Redesigning a minibinder against ribosomal protein bS20

The site posed a problem of mixed chemistry. The target, small ribosomal subunit protein bS20 from an unclassified Verrucomicrobiota bacterium, presented a helical surface on which arginines and lysines surrounded small valines and alanines. A binder had to cover those nonpolar patches while accommodating the long, positively charged side chains around them.

Target sequence: MANTRSAEKQARGAVRRRAVNTVVKKAVKTSEKTIRTLVKAGKKDEAAKLLSKFQSDIDRAAKKGVVHKNKASRQKARVAALLKTTK

Starting binder, 94 residues: SDEEMEELVETIVEILEKDPSEEVRERALSIVAEIAGLSEAKRRFLRRAFRLLAEAIEDGDLRDVSEVAFAMEIPLSGPLSDEEIEEMIEALSQ

A model of the two together, with the target as the first chain:
């Protein structure tokens, strides 16, 4: 039987990692929504300032395994396309 | 409120007393310097996030320390509304 203290540490870690993953995913999703809103409002300069942070955040999330790399790539491409579309 | 600000400061002081890495220490001090300008939602979020950070430090899990610090950074520097921050507080409580 595993050490009770070791098992408790592993369980805390699993809960902690799940919470972190959820926060990161929500933050990235919300950041994308904000960029879409700014572009729709004609505020492309403000949206462009957020694009760099968004790409950095989602790249870091993908490296840590929070977001699958293929999903991260699709999200980055989708958001970047928003700033290229001017009508 | 004053009470929520004091609770956050107490949590940050507890982290600093654990002799954390330079990265964690600098992050904690930066937040203290900005604490009066944070919304109440952000203060509540940070209090819960710092509790997870303290737990990761006590467990000696350096990767988790880094990941919690990352999770704290994203909502603070992003364009998130207080309502969106509250949703993240709920996630940290599960």
């Amino acid at each position: 039987m595993a050490n009770t203290r070791s098992a408790e540490k592993q369980a805390r870690g699993a809960v902690r990692r799940r919470a972190v993953n959820t926060v990161v995913k929500k933050a990235v999703k919300t950041s994308e929504k904000t960029i879409r809103t700014l572009v729709k409002a004609g505020k492309k300069d403000e949206a462009a300032k957020l694009l760099s942070k968004f790409q950095s955040d989602i790249d870091r999330a993908a490296k840590k395994g929070v977001v699958h790399k293929n999903k991260a790539s699709r999200q980055k491409a989708r958001v970047a396309a928003l700033l290229k579309t001017t009508k | 409120s004053d009470e929520e600000m004091e609770e956050l400061v107490e949590t940050i002081v507890e982290i600093l007393e654990k002799d954390p890495s330079e990265e964690v220490r600098e992050r904690a001090l930066s937040i203290v310097a900005e604490i009066a300008g944070l919304s109440e939602a952000k203060r509540r979020f940070l209090r819960r996030a710092f509790r997870l950070l303290a737990e990761a430090i006590e467990d000696g899990d350096l990767r988790d320390v880094s990941e919690v610090a990352f999770a704290m950074e994203i909502p603070l520097s992003g364009p998130l509304s207080d309502e969106e921050i509250e949703e993240m507080i709920e996630a940290l409580s599960q």

The structures and binding effects described here were all computed, and none is an experimental result.

In the starting model, the binder's Glu55, Asp59, Asp61 and Asp64 gathered around the target's Arg12, Arg16 and Arg17. The binder's fourth helix lay across target Val20, Val24 and the stretch from Asp57 to Lys64, and its fifth ran beside target Thr22 to Thr30. Each design was made from, and compared with, the best so far, called the incumbent. All edits were to the binder.

1. Leu62 to Glu left computed binding about the same. Neither side chain at this position in the fourth helix kept a steady contact with the target, so the added negative charge apparently had no partner to use. The starting design remained the incumbent.

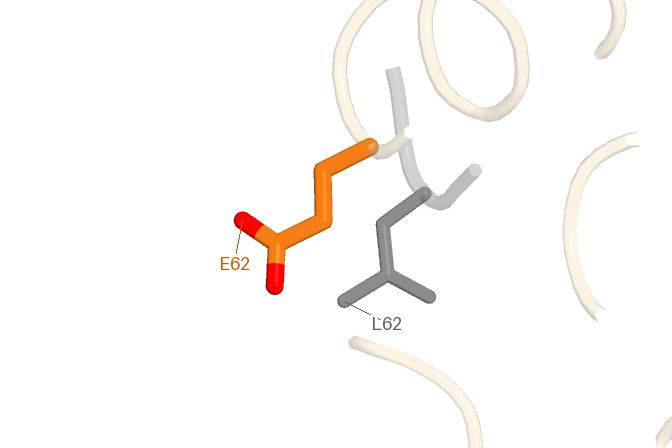
Leu62 to Glu, with the old side chain gray and the new one orange; target residues, blue in these close-ups, are too distant to appear here. Only one of the repeated predictions is pictured each time, with dashes for its possible hydrogen bonds; only those that persist from model to model count as bonds in the text.

2. Leu52 to Ile was predicted to make little difference. Both isomers rested against the target's Arg16 from the third helix, suggesting that either branching pattern could cover the arginine's side chain. Binder Ala71 lost contact with target Val20 at no evident cost. The edit was not kept.

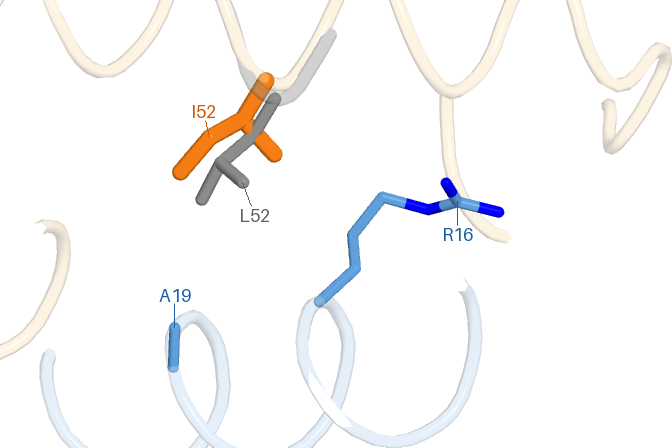
Leu52 to Ile, with target Arg16 and Ala19.

3. Ile74 to Leu was predicted to strengthen binding. This fourth-helix position touched the target's Val24, Ala27 and Asp57 both before and after, so its partners alone did not explain the gain. Leucine branches farther from the backbone and suits a helix better, which may have improved the fit. Elsewhere, binder Glu23 gained a salt bridge to target Lys64, Glu67 reached target Val66 and Glu84 hydrogen-bonded to target Thr30, while binder Asp64 and Phe70 lost some packing. This became the incumbent.

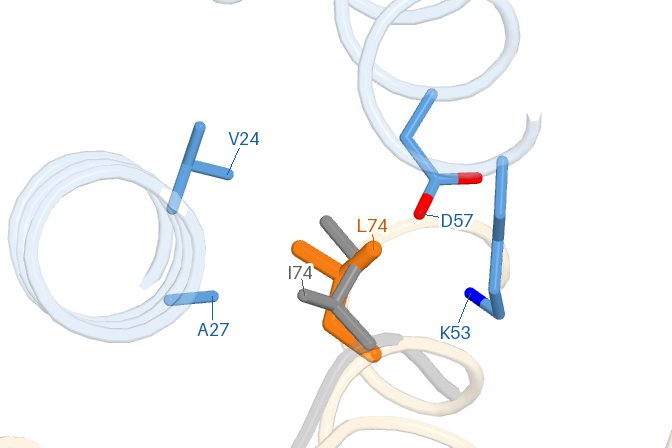
Ile74 to Leu, with target Val24, Ala27, Lys53 and Asp57.

4. Glu55 to Arg with Phe70 to His was strongly disfavored by the calculation. In the third helix, Glu55 had lain against the target's Arg12 and formed a salt bridge with Arg16; arginine only grazed Arg16 and brought positive charge to an already positive patch. In the fourth helix, Phe70 had covered target Arg60, Ala61 and Lys64, of which the more polar histidine kept only Arg60. Either loss could have mattered, and both edits were dropped.

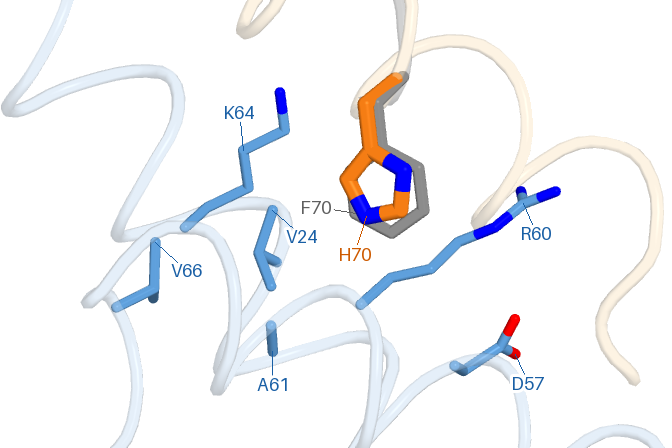
Phe70 to His, with target residues including Arg60, Ala61 and Lys64.

5. With Ser66 to Asp and Phe70 to Leu, computed binding went down. Position 66, in the fourth helix, traded a hydrogen bond to the target's Lys64 for packing and a salt bridge, while binder Glu23 lost its own bridge to that lysine. Leu70 kept the ring's partners, target Arg60, Ala61 and Lys64. These contacts gave no clear reason for the decline, though leucine may have covered the same residues less fully. The incumbent stood.

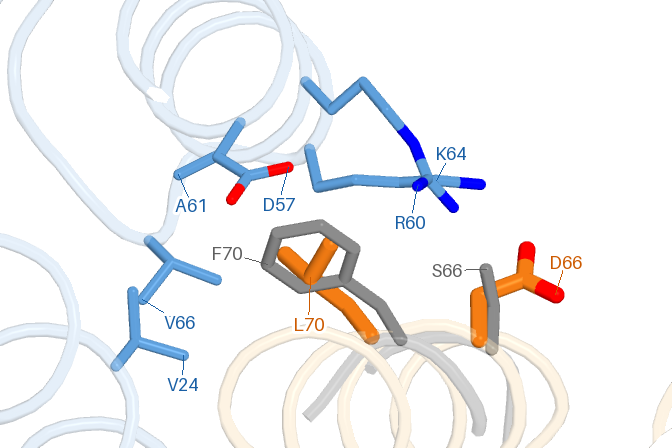
Ser66 to Asp and Phe70 to Leu, with target residues including Arg60, Ala61 and Lys64.

6. Gly78 to Thr was expected neither to help nor to hurt. The glycine, in the loop after the fourth helix, had no steady target contact, and threonine merely brushed the target's Ala27, Thr30 and Ser31. There seemed to be room for a side chain but little reward for this one. Glycine stayed.

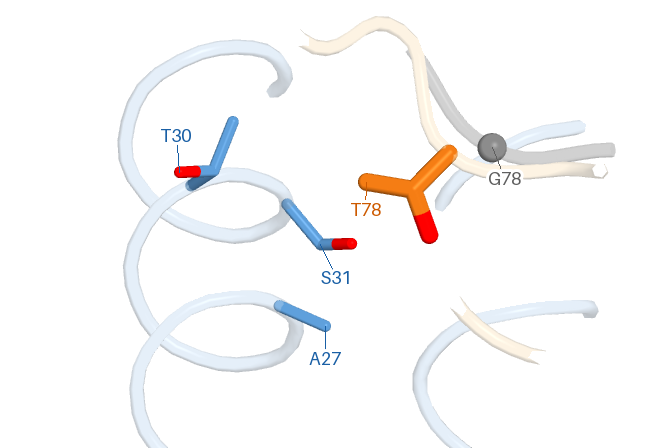
Gly78 to Thr, with target Ala27, Thr30 and Ser31.

7. Ala56 to Gly together with Phe70 to Tyr was predicted to weaken binding. The Ala56 methyl had sat against the target's Arg16; glycine scarcely reached it and may also have loosened the third helix. Nearby, binder Glu55 lost its hold on target Arg12 and Arg16, and Asp61 its salt bridge to Arg17. Tyr70 retained target Arg60 but not Ala61 or Lys64, perhaps because its hydroxyl shifted the ring. With both regions disturbed, neither edit could be singled out, and neither was kept.

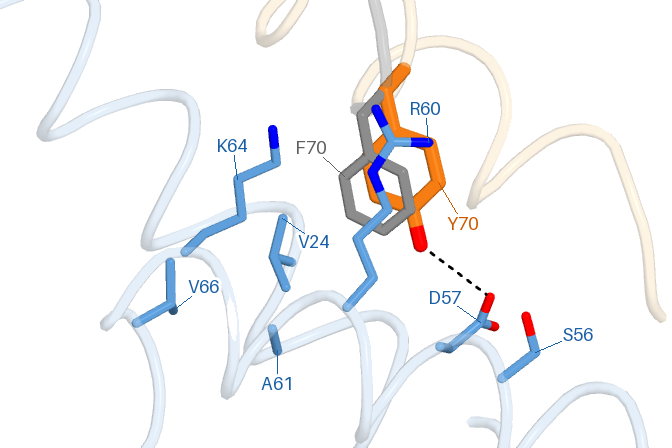
Phe70 to Tyr, with target residues including Asp57, Arg60, Ala61 and Lys64.

8. Computed binding fell sharply with Leu52 to Glu and Phe70 to Asn. In the incumbent, Leu52 lightly touched the target's Arg16 and Ala19, and Phe70 covered Arg60, Ala61 and Lys64. The variant could not be placed reliably, so its contacts were unknown. Making both nonpolar positions polar plausibly cost more than a glutamate near Arg16 could repay. The pair was discarded.

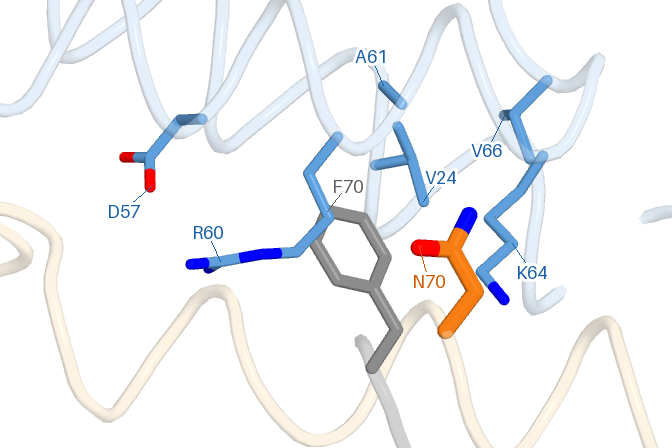
Phe70 to Asn, with target residues including Val24, Arg60, Ala61 and Lys64.

9. Leu92 to Val was neither favored nor disfavored by the calculation. Near the end of the fifth helix, leucine had leaned on the target's Ala19 and Val23, which the shorter valine only just reached. Binder Phe70 regained target Val24, and Glu23 lost its bridge to target Lys64. Close packing at position 92 therefore seemed dispensable, but the incumbent kept its leucine.

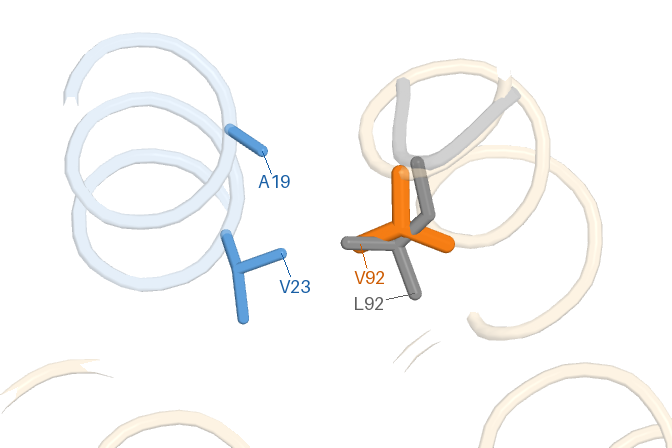
Leu92 to Val, with target Ala19 and Val23.

10. Ala56 to Tyr with Met88 to Ile was expected to hurt badly. Ala56 had nestled against the target's Arg16, and Met88, in the fifth helix, against Val23, Lys26 and Ala27. No dependable arrangement of the new complex emerged. Tyrosine may have crowded the arginine, or isoleucine's branch near the backbone may have fitted poorly where methionine could flex. Neither edit was carried forward.

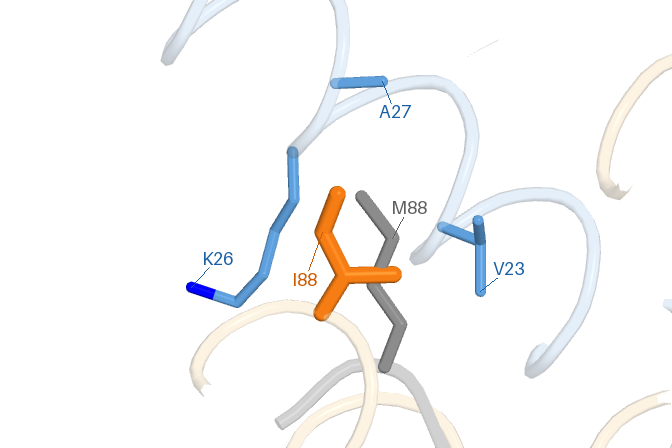
Met88 to Ile, with target Val23, Lys26 and Ala27.

11. The calculation disfavored Asp61 to Glu combined with Phe70 to Val. From the loop before the fourth helix, Asp61 had formed salt bridges with the target's Arg16 and Arg17. Glutamate carried the same charge but only skimmed Lys9 and Arg16, which suggested that reach mattered as well as charge. Val70 held target Lys64 but gave up Arg60 and Ala61. The cost could not be divided between the edits, and the incumbent was unchanged.

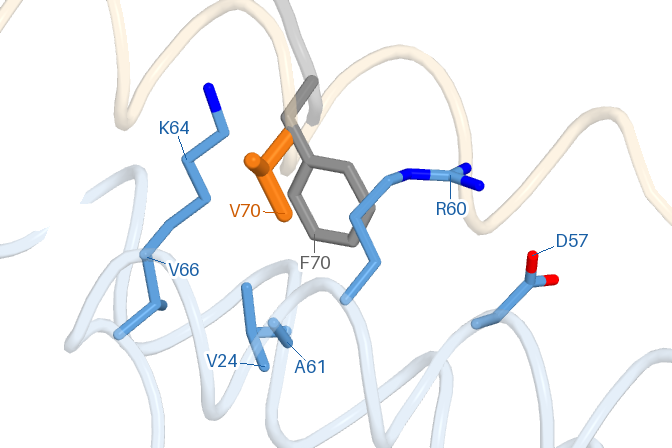
Phe70 to Val, with target residues including Arg60, Ala61 and Lys64.

12. Glu55 to Tyr and Glu67 to Ser were together predicted to weaken binding greatly. Glu55 had engaged the target's Arg12 and Arg16, and Glu67, in the fourth helix, had touched target Val66. The variant's placement was too uncertain to read contacts from. Removing two acids opposite a basic target, one of them in a salt bridge, was a plausible cause. Both edits were set aside.

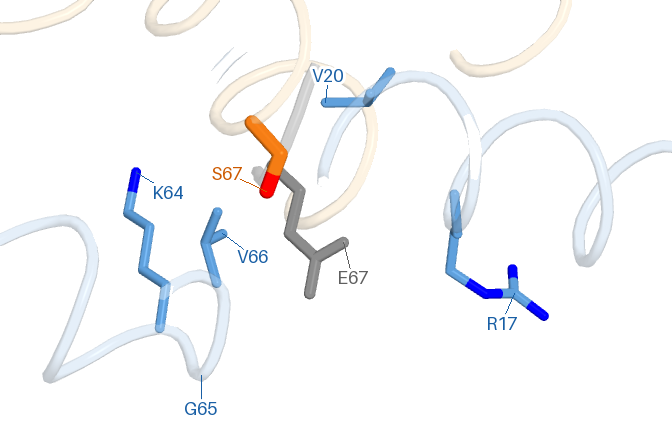
Glu67 to Ser, with target residues including Arg17, Val20, Lys64 and Val66.

13. For Asp64 to Trp with Glu67 to Met, computed binding dropped steeply. Asp64, early in the fourth helix, had paired with the target's Arg16 and Arg17, while Glu67 lay against target Val66. Again the model found no trustworthy pose. A bulky, neutral indole could not replace those salt bridges and may have obstructed the arginines, although methionine's share was not isolated. The incumbent was retained.

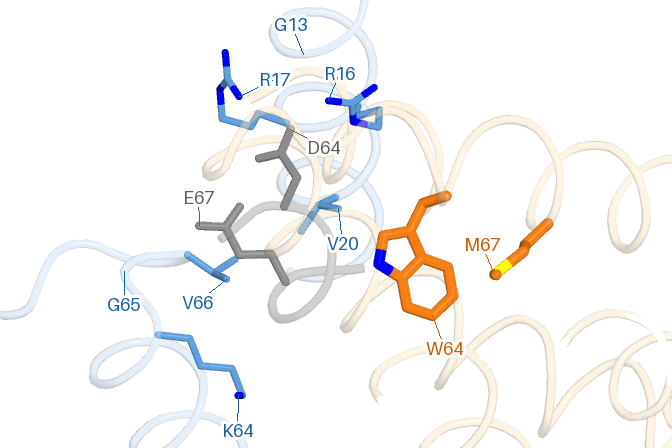
Asp64 to Trp and Glu67 to Met, laid onto the earlier design's pose, with target residues including Arg16, Arg17, Val20 and Val66.

14. Glu67 to Leu with Met88 to Leu was predicted to strengthen binding. Position 67 left the target's Val66 and settled against Val20 and Lys64, where leucine could plausibly cover the valine and the lysine's hydrocarbon stem. Leu88 kept target Val23 and Lys26 but lost Ala27. Binder Leu52, Asp64 and Phe70 gained packing on target Arg16, Arg17 and Val24, respectively, while Glu23, Ala71 and Glu84 each lost an interaction. The credit belonged to the pair, and both edits entered the new incumbent.

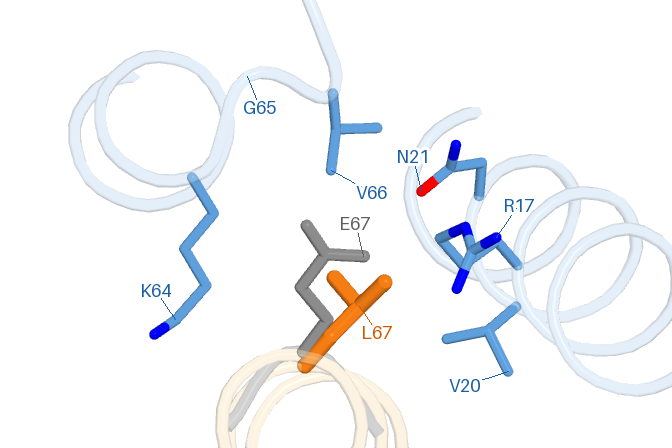
Glu67 to Leu, with target residues including Val20, Lys64 and Val66.

15. Gly78 to Thr, made on this new incumbent, left computed binding essentially level. Glycine had been just within reach of the target's Lys53, and threonine added faint contacts with Ala27, Ser31 and Asp57, while binder Pro79 slipped off target Thr34. Such glancing contacts apparently offered no net gain, and the edit was not adopted.

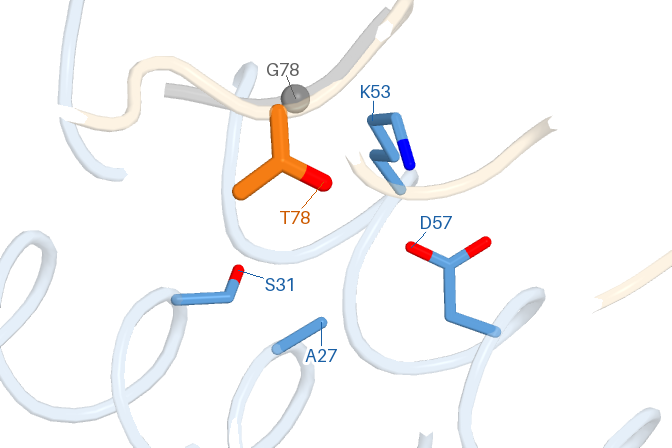
Gly78 to Thr, with target Ala27, Ser31, Lys53 and Asp57.

16. Gly78 to Thr with Ala91 to Ile produced no clear change in predicted binding. Thr78 again lay loosely beside the target's Ala27, Ser31 and Lys53. In the fifth helix, Ala91 had touched only target Thr22, whereas isoleucine also reached Ala19, Val23 and Lys26. The contacts did not explain why this wider coverage brought no benefit. The incumbent stayed in place.

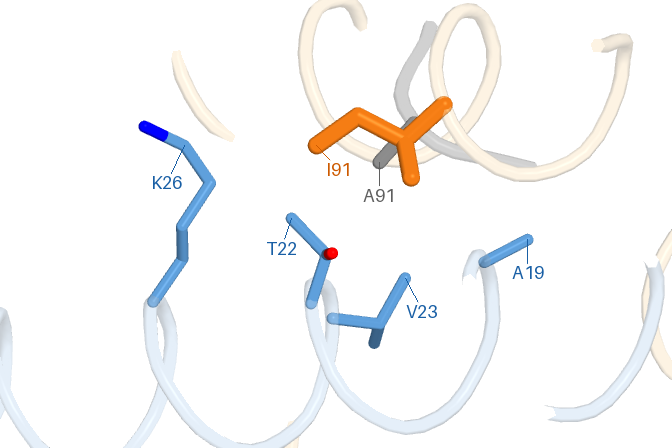
Ala91 to Ile, with target Ala19, Thr22, Val23 and Lys26.

The best design overall was design 14, which carried Glu67 to Leu, Ile74 to Leu and Met88 to Leu. Its interface was modelled with confidence, and it was predicted to bind far better than the start.

Final binder: SDEEMEELVETIVEILEKDPSEEVRERALSIVAEIAGLSEAKRRFLRRAFRLLAEAIEDGDLRDVSLVAFAMELPLSGPLSDEEIEELIEALSQ

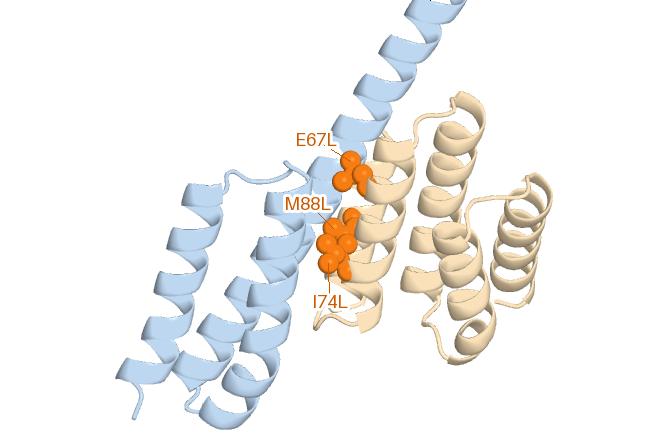
The final complex, with the target pale blue, the binder pale orange and the side chains that differ from the start as orange spheres.

For this target, the predictions favored an acidic cluster beside a nonpolar helical face. Binder Glu55, Asp59, Asp61 and Asp64 supplied carboxylates to the target's Arg12, Arg16 and Arg17, with a small Ala56 tucked against Arg16. The preferred nonpolar face had Leu67 against target Val20 and Lys64, Phe70 across Val24, Arg60, Ala61 and Lys64, Leu74 over Val24, Ala27 and Asp57, and Leu88 against Val23 and Lys26. Only Leu74 was shown to improve the prediction on its own.

The calculations argued against disturbing the acidic cluster, moving away from alanine at binder position 56, or replacing Phe70. Every such design fared worse, though each contained a second edit. Conservative changes at binder positions 52 and 92, glutamate at 62, threonine at 78 and extra bulk at 91 were tolerated without predicted benefit, so touching more of the target was not enough to improve a design.